# Mutating a nanobody against a DUF3572 protein

The target was a DUF3572 domain-containing protein from Alphaproteobacteria, and the sequence used may represent just one domain of it.

Target sequence: MLRDRPARMTETEAETLAVRALAFIAGEPEELGQFLALTGIGPESIRAAAGEPAFLVGVLEYMLSNEPLLIAFAAREAIRPTMIAAARHVLDATLPFEG

The site combined helices and loops. The target's helices supplied nonpolar residues such as L38 and F55, along with polar ones such as T39, E61, S65 and D92. Its loops added G40, I41, E52 and a tail running from L95 to G99.

Starting nanobody: QVQLVESGGALVQPGGSLRLSCAASGFPFSLFYMRWYRQAPGKEREWVAAITSSGSRTTYEDSVKGRFTISRDDARNTVYLQMNSLKPEDTAVYYCAAPTAIGSWRRTNDDDYYHWGQGTQVTVSS

Backbone model:
């Protein structure tokens, strides 16, 4: 039985969701182009970057700042958009915060 | 259009307190880390404090730790800087900063990375 307050998302679950978000963005050519422009990464570097938690946080930030994309992705994953924000929070907590 | 409007700067005596506010609009404020910077006459703009988008973590430049507190109110799209035990060395124009791009968790020295307000003057003088 699902509840409105999930118990806890793991780091692995958050990473998996972020990678799926990246794949979803990559399937939208205009979105991928805009995302790469904002991050400064060439398309040839995406695979290596996908292994980096800091990059994955950026993927989730992009999606969260783009409501139509967020809604479409959340619908595809059969989750609420707040779970994507939760995934961002989980991954963000693993990063050094130097200010 | 992104707008950041700082307020609350004033002339105060050493040991006094001020609370700065930064009203933000034109971007999804709750998703972004927010930061305060300051610039004293003749010096480079320097980072003062940062707060995560969730508000769960804050960090401070060493000289202000224990005296300054950054906080945020997402319902009002506002970030604050509570400044206590003010010293003449705190005299500066204070700016809030919002990232222009993804990666708000990473601080950078590139001024073009941030949107800036016009700043608010804080003067600490006996």
């Amino acid at each position: 039985m699902l509840r409105d307050r999930p118990a806890r998302m793991t780091e692995t679950e958050a990473e998996t969701l972020a990678v799926r978000a990246l794949a979803f963005i990559a399937g939208e050519p205009e979105e991928l182009g805009q995302f790469l422009a904002l991050t400064g990464i060439g398309p040839e570097s995406i695979r290596a970057a996908a292994g980096e938690p800091a990059f994955l946080v950026g993927v989730l930030e992009y999606m969260l700042s783009n409501e139509p994309l967020l809604i479409a992705f959340a619908a595809r994953e059969a989750i609420r958009p707040t779970m994507i924000a939760a995934a961002r929070h989980v991954l963000d907590a693993t990063l050094p915060f130097e200010g | 259009q992104v707008q950041l409007v700082e307020s609350g700067g004033a002339l105060v005596q050493p040991g006094g307190s001020l609370r700065l506010s930064c009203a933000a609009s034109g971007f999804p404020f709750s998703l972004f880390y927010m930061r305060w910077y300051r610039q004293a006459p003749g010096k480079e703009r320097e980072w003062v404090a940062a707060i995560t988008s969730s508000g769960s973590r804050t960090t401070y430049e060493d000289s202000v730790k224990g005296r300054f507190t950054i906080s945020r109110d997402d319902a009002r799209n506002t970030v604050y800087l509570q400044m206590n035990s003010l010293k003449p060395e705190d005299t500066a124009v204070y700016y809030c900063a919002a990232p222009t791009a993804i990666g708000s968790w990473r601080r950078t020295n590139d001024d073009d990375y941030y949107h800036w307000g016009q700043g608010t003057q804080v003067t600490v003088s006996s």

Residues are numbered sequentially along each chain, without an antibody numbering scheme. All structures and binding effects here are computed predictions, not experimental findings.

A script chose the mutations, and each variant was made from and compared with the parent sequence, meaning the best design up to that point. The starting nanobody could not be placed reliably on the target.

## P28I + S53D + R57K

For the P28I + S53D + R57K variant, predicted affinity declined. The mutations replaced a proline in the binder's first recognition loop, CDR1, while adding an acid and exchanging one base for another in CDR2. Neither design had a dependable binding geometry, so contacts could not explain the decline. The starting sequence was kept.

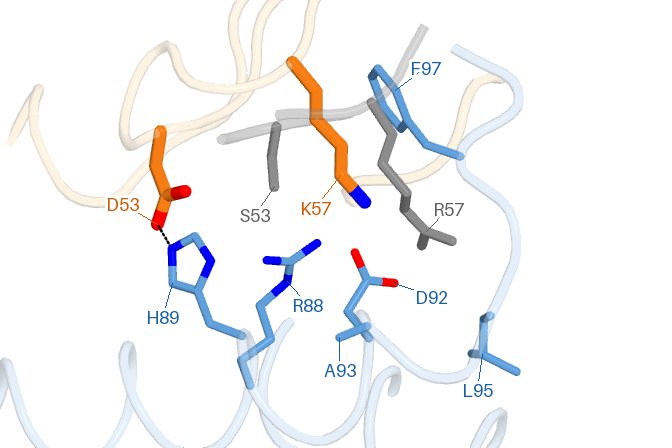
Binder mutations R57K and S53D are shown near target R88, D92 and F97, with old side chains in gray, new ones in orange and target residues in blue. Throughout, dashed lines are the polar contacts of just the one model drawn; a bond that most other predictions lack is treated as absent in the text.

## P28A + S30R + A101R

P28A + S30R + A101R in the binder was expected to raise affinity for the target. The nanobody now settled into a defined position. In CDR1, A28 lay against target L38 and shared a backbone hydrogen bond with it, while R30 touched target S65. In CDR3, R101 rested on target G40 and I41 and formed a salt bridge with E52.

Removing proline frees a backbone NH, and arginine can reach a distant acid. Either may have helped, but no mutation was tested alone. All three were carried forward.

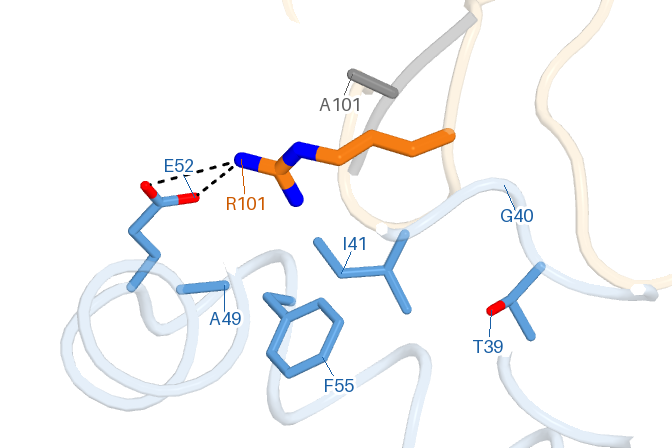
Binder A101R is shown near target G40, I41 and E52, with the old binder laid onto the new pose.

## R101Y

The R101Y variant was compared with the new parent sequence, and its predicted binding was judged about equivalent. Tyrosine kept the contacts with target G40 and I41 but gave up the salt bridge to E52. Its ring may have compensated by lying against that loop. The parent sequence retained R101.

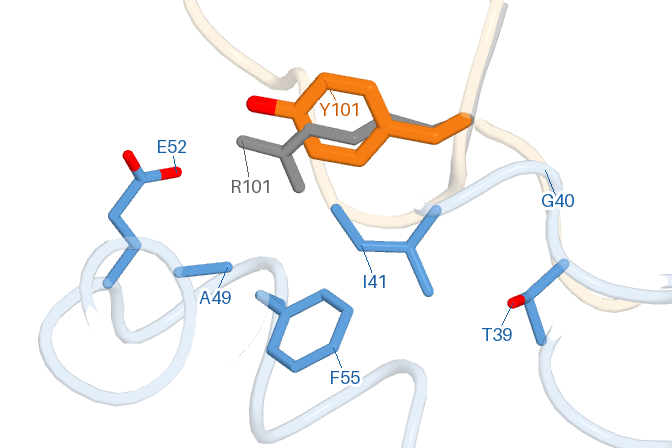
Binder R101Y appears beside target G40, I41 and E52.

## W105Y

The prediction for W105Y was that binding went up sharply. At this CDR3 position, tryptophan had touched target A54 and P96, whereas tyrosine kept only A54. That change did not explain the gain, although a smaller ring with a polar tip might fit more easily between helix and tail. Y105 joined the parent sequence.

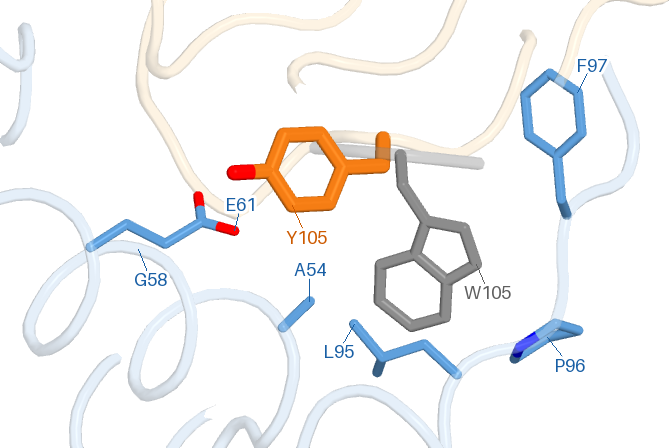
Binder W105Y is drawn with target A54, L95, P96 and F97.

## R101D

Once R101D was made, the modelled interaction was severely undermined. Aspartate still touched target G40 and I41, but the salt bridge to E52 disappeared, and the two acids may have repelled each other. New contacts from binder Y33 to target L95, and from binder S54 and S56 to target D92, did not make up the loss. The variant was dropped.

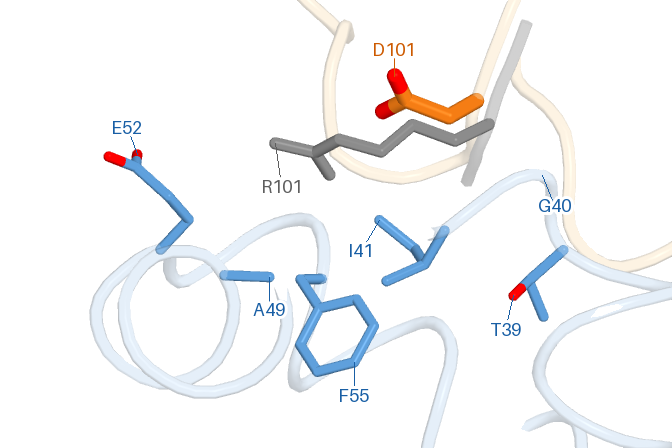
Binder R101D is shown alongside target G40, I41 and E52.

## R30S + F32N + N109P

For the R30S + F32N + N109P variant, predicted affinity fell steeply. Binder R30 had leaned on target S65 and binder F32 on target T39, while N109 in CDR3 had no consistent partner. Afterward, the nanobody had no reliable placement. Lost CDR1 packing or a proline constraint in CDR3 could have been responsible, and none of the mutations was kept.

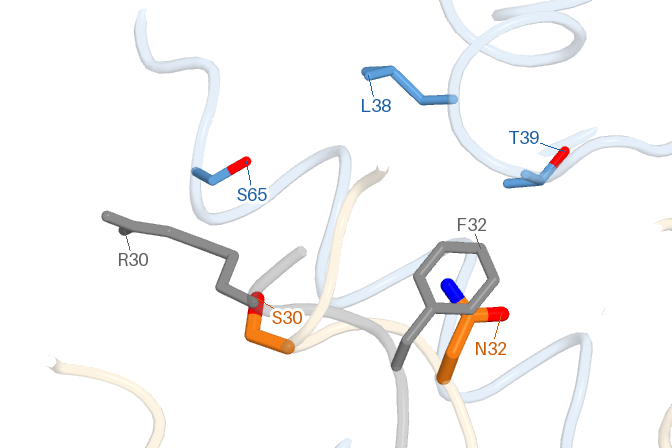
Binder F32N and R30S appear with target L38, T39 and S65.

## R101F

R101F in the binder was expected to lower affinity greatly, and it was set aside. Phenylalanine preserved the packing against target G40 and I41 but could not pair with E52. Tyrosine had lost the same bridge at no evident cost, so its hydroxyl may have mattered. However, that comparison preceded W105Y, and the different parent sequence could also account for the contrast.

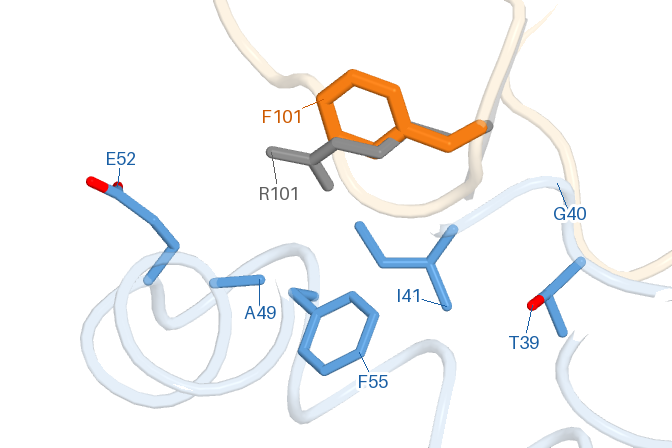
Binder R101F is drawn near target G40, I41 and E52.

## L31P + F32L + I102Y

Set against the parent sequence, the L31P + F32L + I102Y variant was predicted to bind far worse. Binder L31 had contacted target E61 and Y62, and binder F32 had met target T39. In CDR3, I102 had nestled among target F35, T39, F55 and G58, with a backbone hydrogen bond to T39.

No convincing arrangement remained, and the variant was discarded. Proline may have distorted CDR1, or tyrosine may have crowded the target, but the effects could not be separated.

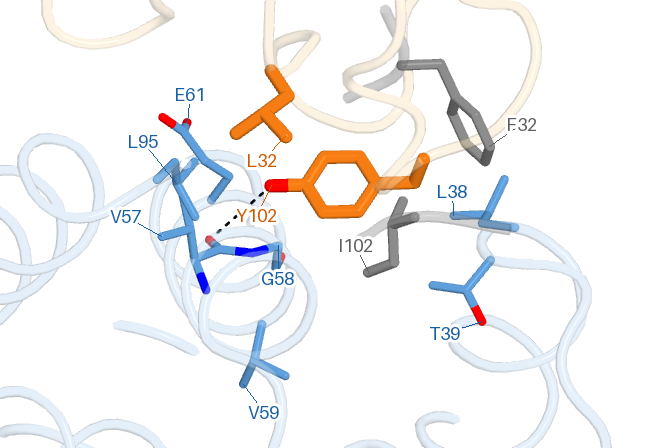
Binder I102Y and F32L are shown with target L38, T39, G58 and E61.

## F32S

For F32S, the computed call was a large drop in binding. Serine removed the binder ring that had rested on target T39, and the nanobody's position became uncertain. This single mutation suggested that substantial nonpolar surface was useful there. F32 stayed.

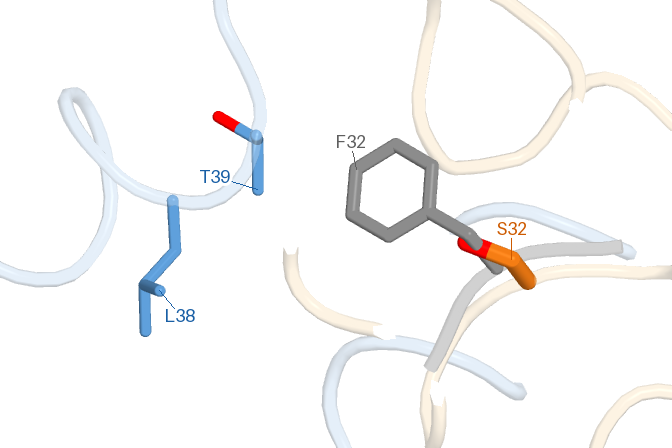
Binder F32S appears next to target L38 and T39.

## L31Q

With L31Q in place, the predicted interaction was greatly weakened. Binder L31 had fitted against target E61 and Y62, but glutamine left no well-defined complex. A polar amide was probably a poor substitute against the tyrosine ring and the carbon portion of the glutamate. Leucine was retained.

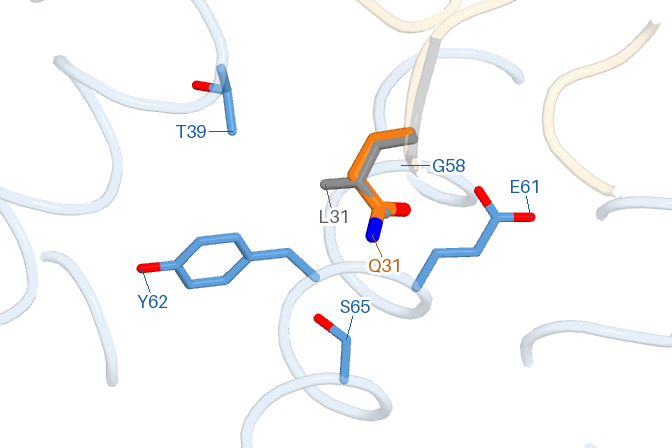
Binder L31Q is shown near target E61, Y62 and S65, with the variant laid onto the earlier design's pose.

## R35K + A50L + R106S

For the R35K + A50L + R106S variant, computed affinity declined. All three binder positions faced the target's tail. In CDR1, R35 had hydrogen-bonded to the target G99 backbone, whereas lysine found no lasting partner. In CDR2, leucine kept A50's contact with target F97 but lost G99.

In CDR3, R106S traded a salt bridge with target E98 for a hydrogen bond to its backbone. Binder R107 also lost touch with target G99. A looser hold on the tail seemed a likely cause, though no single mutation could be blamed. The parent sequence was unchanged.

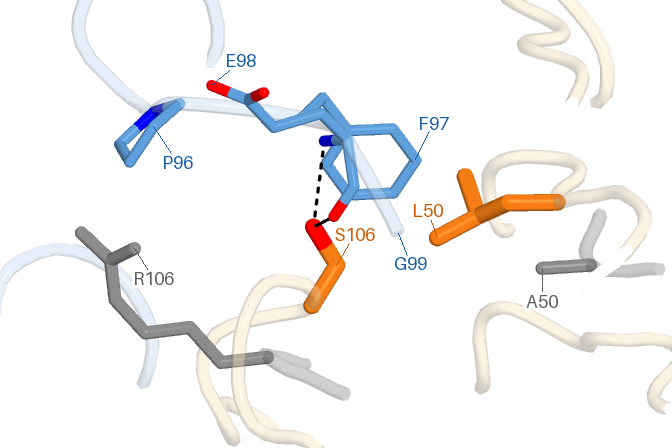
Binder A50L and R106S are drawn with target P96, F97, E98 and G99.

## R101I

R101I was expected to reduce affinity for the target substantially. Isoleucine touched target G40 but lost both I41 and the E52 bridge, perhaps because it lacked arginine's reach. Binder A28 also lost its hydrogen bond to target L38. Binder S54 and S56 gained hydrogen bonds to target D92, but the variant was not kept.

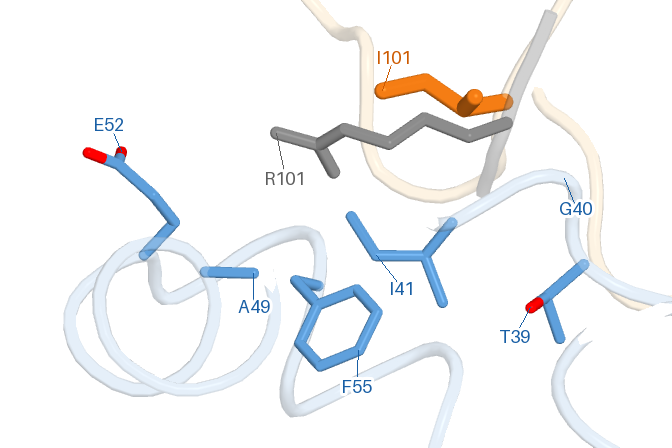
Binder R101I appears with target G40, I41 and E52.

## L31D

The L31D variant was weighed against the parent sequence, and its modelled binding was judged far worse. Leucine's packing with target E61 and Y62 gave way to an uncertain placement. Aspartate might have been repelled by target E61, but neutral glutamine had also fared poorly, making lost hydrophobic contact the simpler inference. L31 remained.

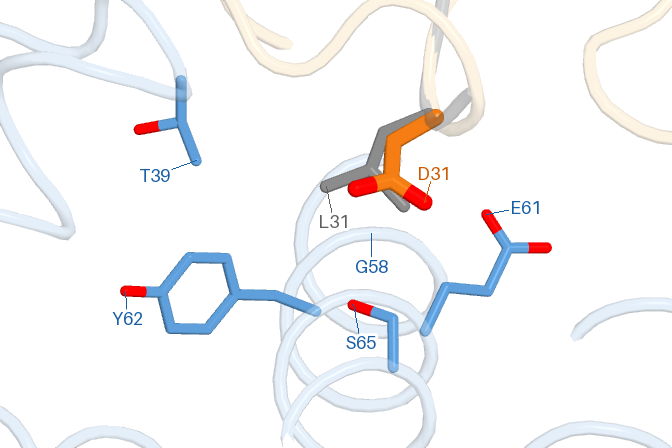
Binder L31D is drawn near target E61 and Y62, with the variant superimposed on the earlier design's pose.

## R101K

The call for R101K was that predicted binding went down steeply. Lysine kept the positive charge and the contacts with target G40 and I41, yet made no bridge to E52. Charge alone was apparently insufficient, and arginine's longer reach and flat, hydrogen-bonding tip may have suited the loop better. Arginine stayed.

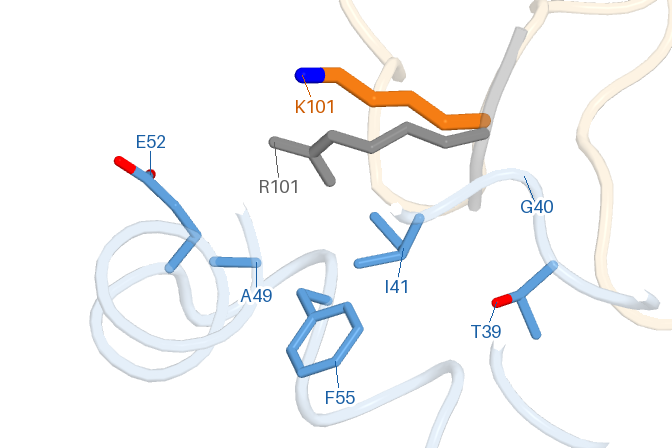
Binder R101K is shown beside target G40, I41 and E52.

## I102F

Once I102F was made, the computed interaction suffered badly. Phenylalanine touched target F35, T39, F55 and G58 as isoleucine had, but the backbone hydrogen bond to T39 was gone.

Binder A28 also lost its hydrogen bond to target L38, and binder F32 and R101 lost contact with target T39 and G40, respectively. Binder S56 gained a hydrogen bond to target D92. The larger ring probably pushed the binder away from the stretch around target T39, and I102 was retained.

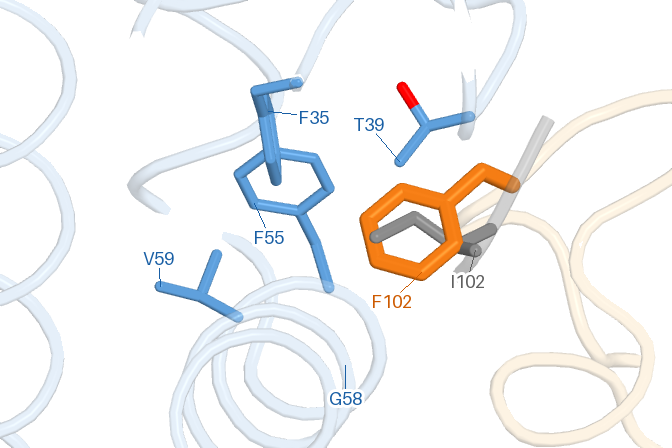
Binder I102F appears among target F35, T39, F55 and G58.

## A28H + F32Y + I102Y

For the A28H + F32Y + I102Y variant, expected affinity dropped sharply. Binder A28 had met target L38, while binder F32 and I102 had converged on target T39. With all three side chains enlarged, the nanobody could no longer be positioned with confidence. Crowding would fit the I102F result, although the individual effects were unresolved. The variant was discarded.

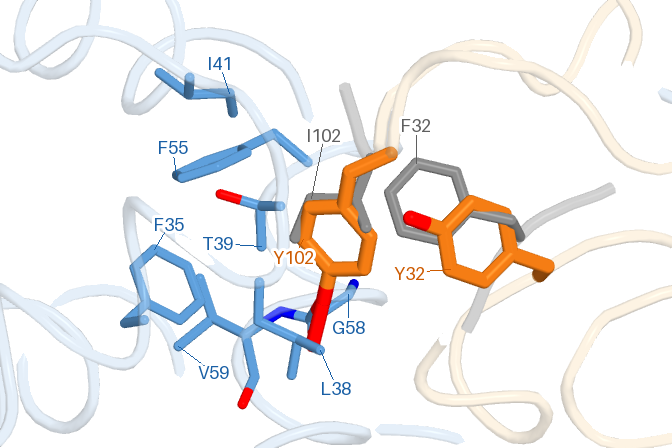
Binder I102Y and F32Y are drawn with target F35, L38, T39 and F55.

## Y33I

Y33I in the binder was expected to raise affinity for the target. Both side chains at this CDR1 position touched target F97, so the visible differences lay elsewhere. Binder R30 gained a hydrogen bond to target S65. Binder T59 gained contact with target E98 and exchanged its packing against target G99 for a hydrogen bond to that backbone. Meanwhile, binder A28 lost its hydrogen bond to target L38.

The smaller side chain may have let the interface settle more comfortably around the tail. I33 was carried forward.

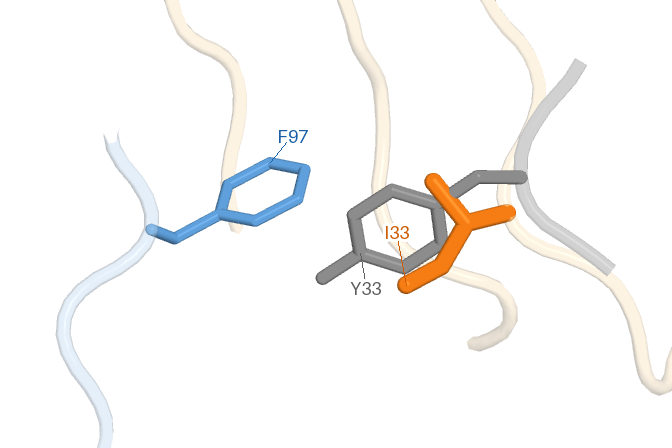
Binder Y33I is shown next to target F97.

## The final design

The best design carried P28A + S30R + Y33I + A101R + W105Y. It was predicted to bind far better than the starting nanobody, with a confidently modelled interface.

Final sequence: QVQLVESGGALVQPGGSLRLSCAASGFAFRLFIMRWYRQAPGKEREWVAAITSSGSRTTYEDSVKGRFTISRDDARNTVYLQMNSLKPEDTAVYYCAAPTRIGSYRRTNDDDYYHWGQGTQVTVSS

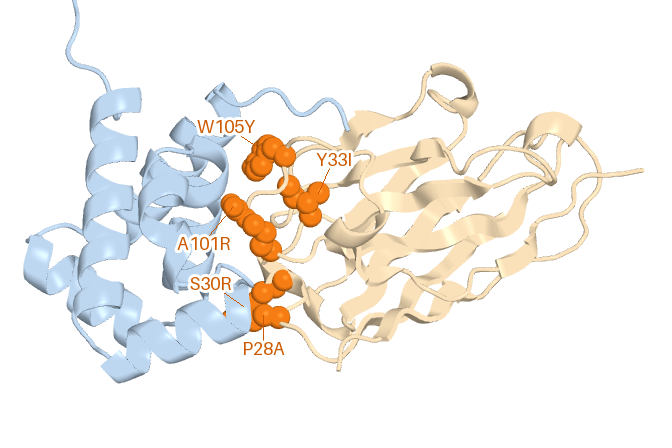
The whole final complex is shown with the target in pale blue, the binder in pale orange and the side chains that differ from the start as orange spheres.

## What this target wants from a binder

Against the target's helices, the predictions favored closely fitted hydrophobic side chains. Binder L31 met target E61 and Y62, binder F32 covered target T39, and binder I102 sat against target T39, F55 and G58 while hydrogen-bonding to the T39 backbone. Beside them, binder position 101 favored arginine, which reached target E52. Only tyrosine matched it, in an earlier parent sequence. Binder A28 and R30 added contacts with target L38 and S65, though their separate contributions were unknown.

Near the target's tail, the predictions favored isoleucine over tyrosine at binder position 33 and tyrosine over tryptophan at 105. In the final complex, both touched target F97, and binder Y105 also met target A54 and L95 and hydrogen-bonded to D92. Polar side chains completed the hold: binder R57 formed a salt bridge with target D92, and binder R35, T59 and R107 hydrogen-bonded to the tail's backbone.

The predictions argued against polar replacements at binder positions 31 and 32, aromatic bulk at 102, and aspartate, isoleucine, phenylalanine or lysine at 101. Extra hydrogen bonds from CDR2 to target D92 did not rescue predicted binding when the fit at binder position 101 or 102 was disturbed.